# Reshaping a minibinder against PTS sugar transporter subunit IIA

We start with a 92-residue helical minibinder that lays its first and fourth helices against our target, PTS sugar transporter subunit IIA from Bacillaceae.

Target: MIYTHLINKELILMNGEFSSQKELFNEISDVLLDKNFVRRSFKKALFQREQEFPTGLETERLNIAIPHTDAIHVKEPFLYVIKLQKALPFIQMGTTNEWIDVDSIFVLGIKDPANQIGFLSLIMNKLQEETFTHEFNSLSSKEEMVTFLNHTFRSVHK

Starting design: MSKKEELKRLKRNARMNALKLLLHFGGDNEEEAEKELKKFYDELELSEEDYKLIEEIAEAMKNGDPEDAEKAFFEIMKILKKYFDKMEKELQ

Modelled complex:
């Protein structure tokens, strides 16, 4: 039950439409700043971090990105979940030039490094589960997503 | 499955194996996990030198700053890139 505190209904966008990564990062940074989750330095840091260490992740079942930056820019821990109406290009993590089309964005703000590793491990395991990806893709409302994520993150083991 | 799709699958598996190694996620059977990882790197025809280098990067992360995990991941993928480039070149 370590990660349910990251879930906030106000940080879920079920039908996001953006024309570019720049538009996406501007929007998520402005929302997070307005809601006091991040410091003013977060927006620039998020752009710079993605350029240095791209977070696109192609998997068998779901293509995502996990934009994040250093903990110093975060005021309150959060997970901002965006399901995209139209896929956005991100660079595949571990490369400098392999573009992939991502379907969902998981913006992460965690202040404790051990909790960040634990969360990344959890989400990587879940992305390999057909049941998780099938249900995640089928949800259509914020309320359903909040319930689903709270259940998912409440059942953390080992 | 086309050779292009097989290369994509191998790249995907390589990323996930590197993440498992660095994030310490996976099964409880460490010996079986190590065996499966070596089997995968043998499929890529990884040199013994590169295999040892990847092991050294992962070992350094056990005692390192978690913030360095993304740098370690990039370094592992950089080592593997030459194998993928060779396979991709052979498809042309």
């Amino acid at each position: 039950m370590i990660y349910t505190h990251l879930i906030n209904k106000e940080l879920i966008l079920m039908n996001g439409e953006f024309s570019s990564q720049k538009e996406l990062f501007n929007e998520i940074s402005d929302v997070l700043l307005d809601k006091n989750f991040v410091r003013r330095s977060f927006k620039k840091a998020l752009f710079q971090r993605e350029q240095e260490f791209p977070t696109g992740l192609e998997t068998e079942r779901l293509n995502i990105a996990i934009p994040h930056t250093d903990a110093i820019h975060v005021k309150e821990p959060f997970l901002y979940v965006i399901k995209l109406q139209k896929a956005l290009p991100f660079i595949q993590m571990g490369t400098t030039n392999e573009w992939i089309d991502v379907d969902s964005i998981f913006v992460l703000g965690i202040k404790d490094p051990a909790n960040q590793i634990g969360f990344l491990s959890l989400i990587m395991n879940k992305l390999q589960e057909e049941t998780f990806t099938h249900e995640f893709n089928s949800l259509s409302s914020k309320e359903e997503m909040v319930t689903f994520l709270n259940h998912t993150f409440r059942s953390v083991h080992k | 499955m086309s050779k292009k799709e097989e290369l994509k699958r191998l790249k995907r598996n390589a990323r996930m194996n590197a993440l498992k190694l660095l994030l310490h996620f996976g099964g409880d059977n460490e010996e079986e996990a190590e065996k499966e990882l070596k089997k995968f790197y043998d499929e890529l025809e990884l040199s013994e030198e590169d295999y040892k280098l990847i092991e050294e990067i992962a070992e350094a992360m056990k005692n390192g700053d978690p913030e360095d995990a993304e740098k370690a991941f990039f370094e592992i993928m950089k080592i593997l890139k030459k194998y993928f480039d060779k396979m991709e070149k052979e498809l042309q």

Helix 1 runs from the target's Glu58 loop to a helical surface around Met124. Helix 4 reaches the target's Arg49, Phe53 and Gly94 loop. Every structure and outcome here is computed, not measured. Each step changes the best design so far, which we call the template.

## Glutamate in place of Lys8, alanine in place of Arg12

Both original residues form salt bridges with the target's Glu58, and Arg12 also lies against Thr59 and Glu60. With these changes, the predicted association seems to deteriorate, so the template stays. Ala12 reaches only Thr59, and Glu8 sits near Glu58, probably turning attraction into repulsion.

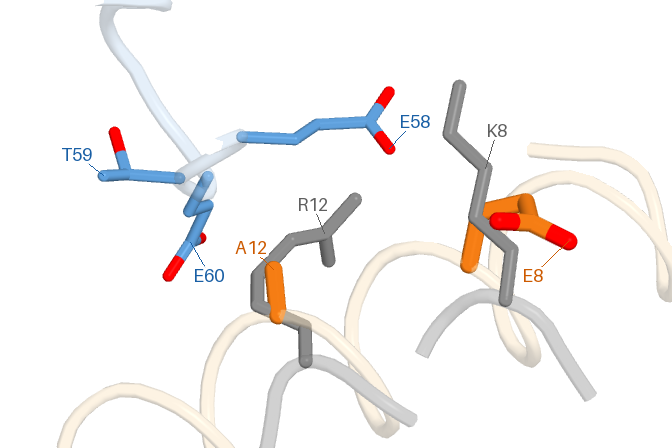
Glutamate at 8 and alanine at 12, with old side chains gray, new ones orange, and the target's Glu58, Thr59 and Glu60 blue. Here and below, any dashes link polar atoms that lie close in one sampled model; the description keeps to bonds found in a majority of the models.

## Serine in place of Lys20

The binder's Lys20 only grazes the target's Gln128. In the serine variant, modelled recognition is about equal to the template's, and we leave the change behind. Serine makes no lasting contact, which suggests the lysine contributes little.

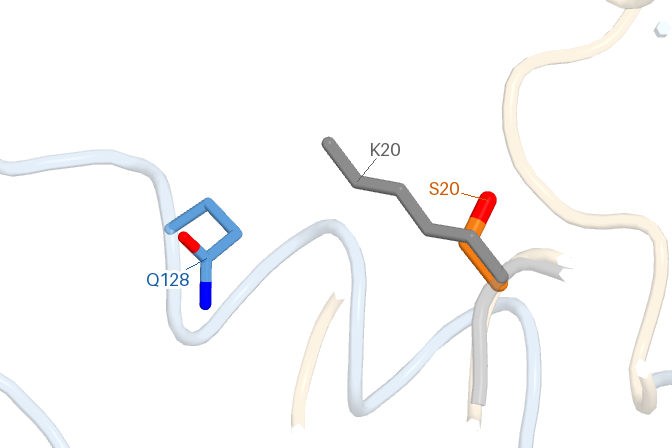
Serine in place of Lys20, with the target's Gln128.

## Tyrosine in place of Arg15, glutamine in place of Met16

Arg15 forms a salt bridge with the target's Glu58 and hydrogen-bonds to its backbone and to Gln92. Met16 rests on Gln128. Basically, this pair pushes predicted binding far downward, and we drop it. The model cannot place the binder reliably, so we have no new contacts to read. Losing arginine's polar network is a plausible cause, but we cannot separate the changes.

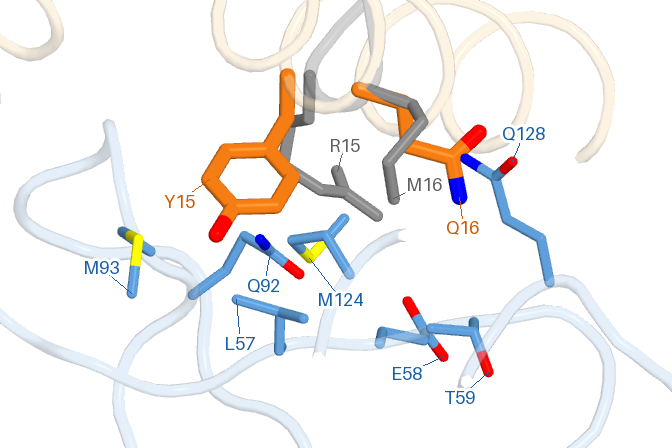
Tyrosine at 15 and glutamine at 16, with target residues including Glu58, Gln92 and Gln128.

## Aspartate in place of Arg12, glutamate in place of Leu19

Arg12 pairs with the target's Glu58, while Leu19 nestles against Met93 and Met124. For this pair, the model expects binding to fall sharply, and the template stands. Again, no trustworthy pose emerges. One acid would face an acidic loop and the other a greasy patch, so either could be costly.

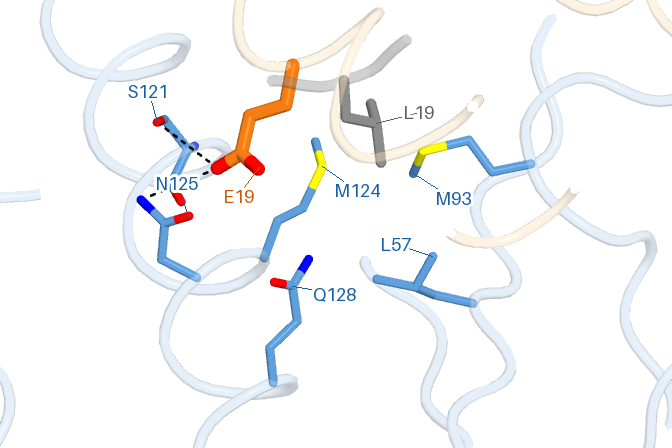
Glutamate in place of Leu19, with target residues including Leu57, Met93 and Met124.

## Aspartate in place of Glu70

On helix 4, Glu70 forms a salt bridge with the target's Arg49, touches Phe53 and hydrogen-bonds to His68. With aspartate, the predicted association seems to improve, and this becomes our template. The binder's Asp70 keeps those interactions and also packs against His68, while its Glu67 gains a hydrogen bond to the backbone of the target's Ala71. The shorter acid probably allows a snugger fit.

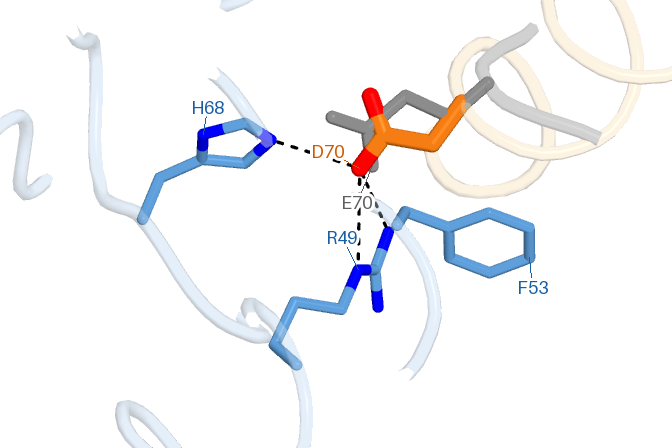
Aspartate in place of Glu70, with the target's Arg49, Phe53 and His68.

## Arginine in place of Lys71

Next door, Lys71 leans on the target's Phe53. In the arginine variant, computed recognition matches that of the template, which we keep. Arginine touches the same ring, and presumably either long side chain can cover it.

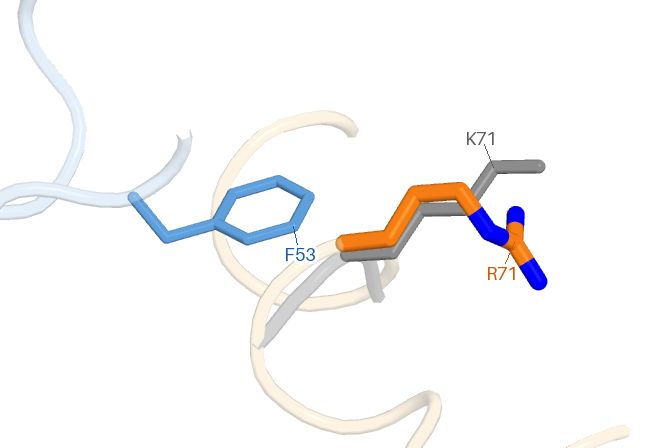
Arginine in place of Lys71, with the target's Phe53.

## Valine in place of Arg15, tyrosine in place of Met77

Arg15 ties into the target's Glu58 and Gln92, and Met77 lies on Gly94. Basically, these changes push predicted binding steeply downward, and we discard them. Tyr77 covers Gly94 and Thr95, but Val15 only brushes Leu57 and Gln92. Suspicion again falls on the missing arginine, although the tyrosine may share the blame.

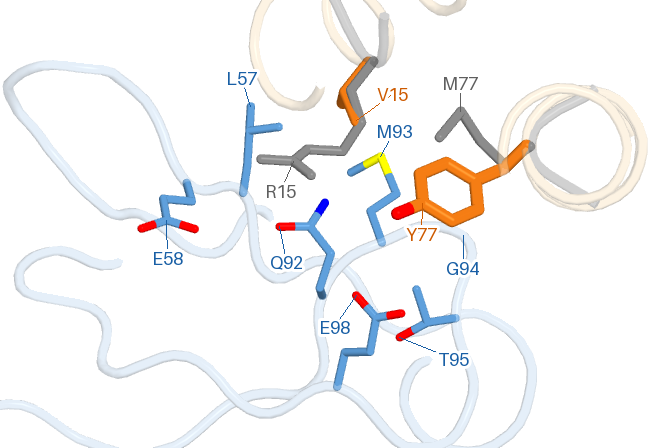
Valine at 15 and tyrosine at 77, with target residues including Glu58, Gln92, Gly94 and Thr95.

## Serine in place of Pro66, glutamate in place of Lys71

Pro66 sits against the target's Pro113 and Ile117, and Lys71 against Phe53. For this pair, the model expects binding to hold, so the template remains. Ser66 loses touch with the target, while Glu71 still meets Phe53, suggesting that charge matters little there. The binder's Asp68 gains a salt bridge to Arg49 as its Glu67 loses hydrogen bonds, and these shifts may cancel.

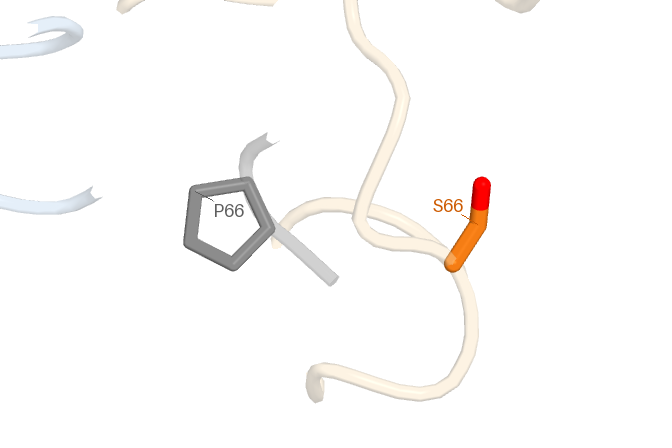
Serine in place of Pro66, with the old binder laid onto the new pose and no target residue close enough to draw.

## Glutamine in place of Glu67

The binder's Glu67 makes backbone hydrogen bonds with the target's Arg49 and Ala71, touches Pro113, and sits near a like charge, the target's Asp70. With glutamine, the predicted association seems to hold, and we do not adopt it. Gln67 keeps the contacts without the charge, so any repulsion is apparently mild.

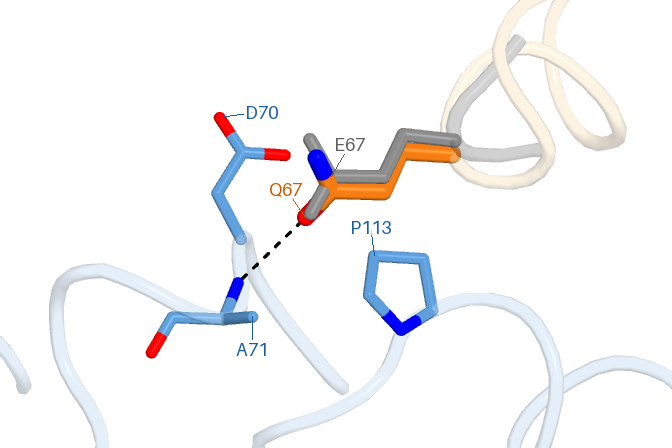
Glutamine in place of Glu67, with the target's Asp70, Ala71 and Pro113.

## Methionine in place of both Lys20 and Gly27

Back on helix 1, Lys20 skims the target's Gln128, and Gly27 has no steady partner. In the double methionine variant, predicted recognition improves over the template, so we carry both forward. Met20 settles on the target's Met124, and Met27 on Ser121. These flexible, nonpolar chains probably bury more of the target's helix, though we cannot credit either alone.

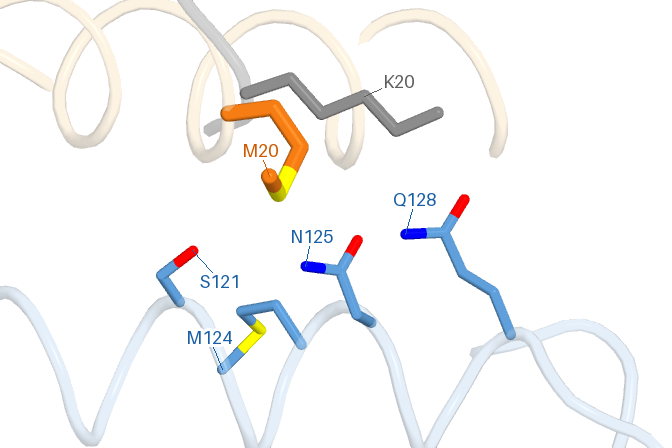
Methionine in place of Lys20, with the target's Ser121, Met124, Asn125 and Gln128.

## Lysine in place of Glu6, aspartate in place of Glu48

Neither glutamate, on the binder's helices 1 and 3, has a steady target contact. Basically, these changes move predicted binding nowhere, and we pass them over. The replacements also stay clear of the target, which likely explains the indifference.

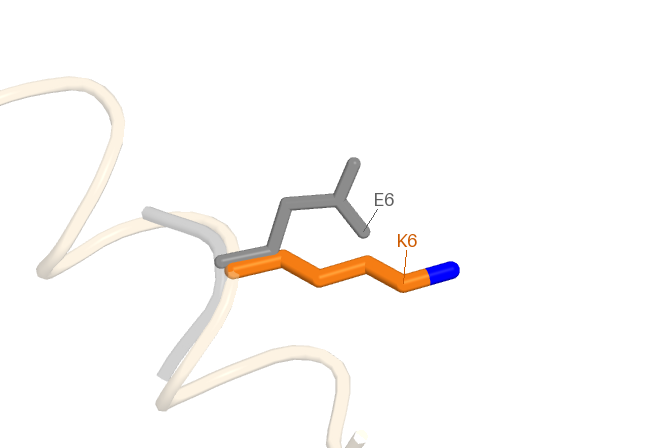
Lysine in place of Glu6, with no target residue near enough to draw.

## Glutamine in place of Asn13, methionine in place of Phe73

Asn13 has no regular target partner, whereas Phe73 covers the target's Met93 and Gly94. For these changes, the model expects binding to fall, and we retain the template. Gln13 finds no partner either, Met73 keeps only Met93, and the binder's Arg12, Met16 and Met27 lose some packing. A flat ring may suit the exposed glycine backbone better, though neither change is tested alone.

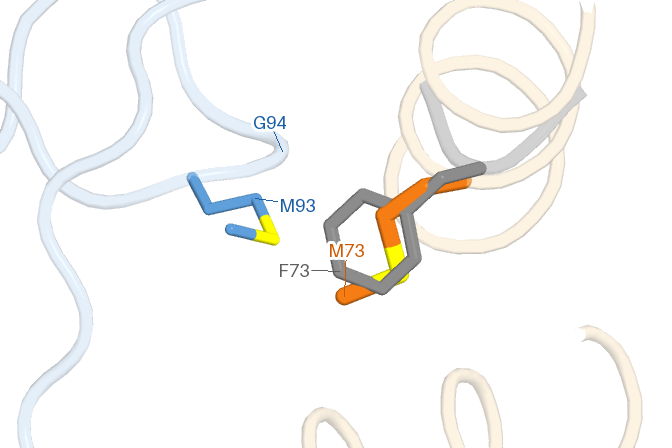
Methionine in place of Phe73, with the target's Met93 and Gly94.

## Arginine in place of Leu19, threonine in place of Glu67

Leu19 now rests on the target's Leu57 and Met93, and Glu67 lies near the target's Asp70. With this pair, the predicted association seems to weaken, so we set it aside. Arg19 leaves those partners for Met124, and Thr67 makes no stable contact. A charge again appears ill suited to this hydrophobic patch, but threonine could also contribute.

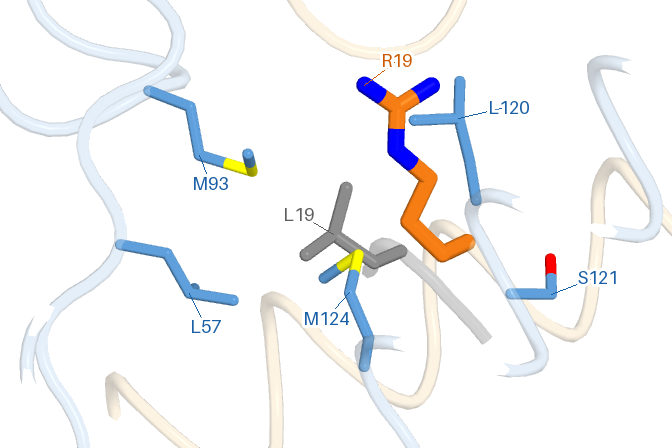
Arginine in place of Leu19, with target residues including Leu57, Met93 and Met124.

## Methionine in place of Gly26

The binder's Gly26 is just within reach of the target's Ile117. In this variant, computed recognition is level with the template's, and we keep glycine. Met26 packs against Ile117, but the binder's Asp70 stops packing on His68, perhaps offsetting the gain.

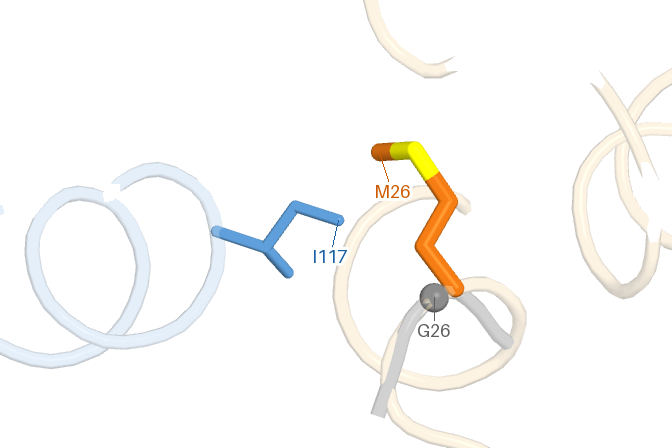
Methionine in place of Gly26, with the target's Ile117.

## Lysine in place of Tyr41

Tyr41, on the binder's helix 2, makes no sustained target contact. Basically, lysine leaves predicted binding where it is, and the template is unchanged. It too makes no contact, so this position probably lies outside the interface.

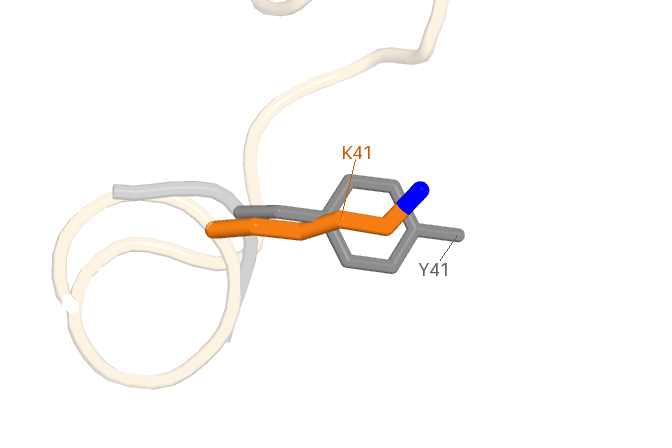
Lysine in place of Tyr41, with no target residue near enough to draw.

## What this target wants

Our best design carries aspartate in place of Glu70 and methionine in place of Lys20 and Gly27. It has a confidently modelled interface and is predicted to bind far better than the start.

Final design: MSKKEELKRLKRNARMNALMLLLHFGMDNEEEAEKELKKFYDELELSEEDYKLIEEIAEAMKNGDPEDADKAFFEIMKILKKYFDKMEKELQ

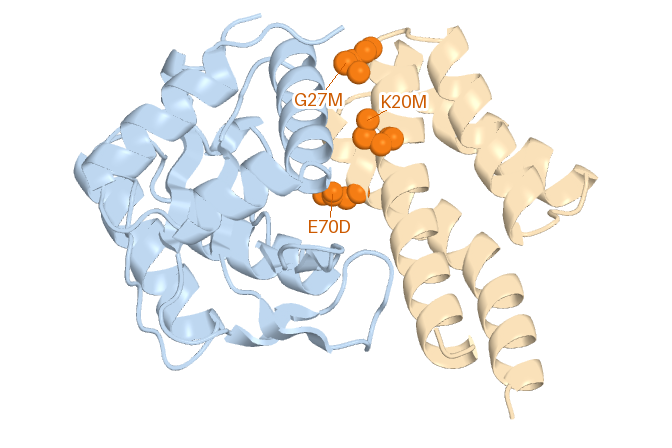
The final complex, with the target pale blue, the binder pale orange, and side chains that differ from the start as orange spheres.

On helix 1, the predictions favor positive side chains at 8, 12 and especially 15, facing the target's Glu58 loop. They favor nonpolar ones at 16, 19, 20, 23 and 27, covering the target's Leu57, Met93 and the helix from Ile117 to Gln128. On helix 4, they favor a short acid at 70 against the target's Arg49 and His68, and aromatic rings at 73 and the untested 74 over its Gly94 loop. Position 71 accepts long chains of either charge.

They argue against acids facing Glu58, charge at 19, and giving up Arg15 or Phe73, though each of those warnings rests on paired changes.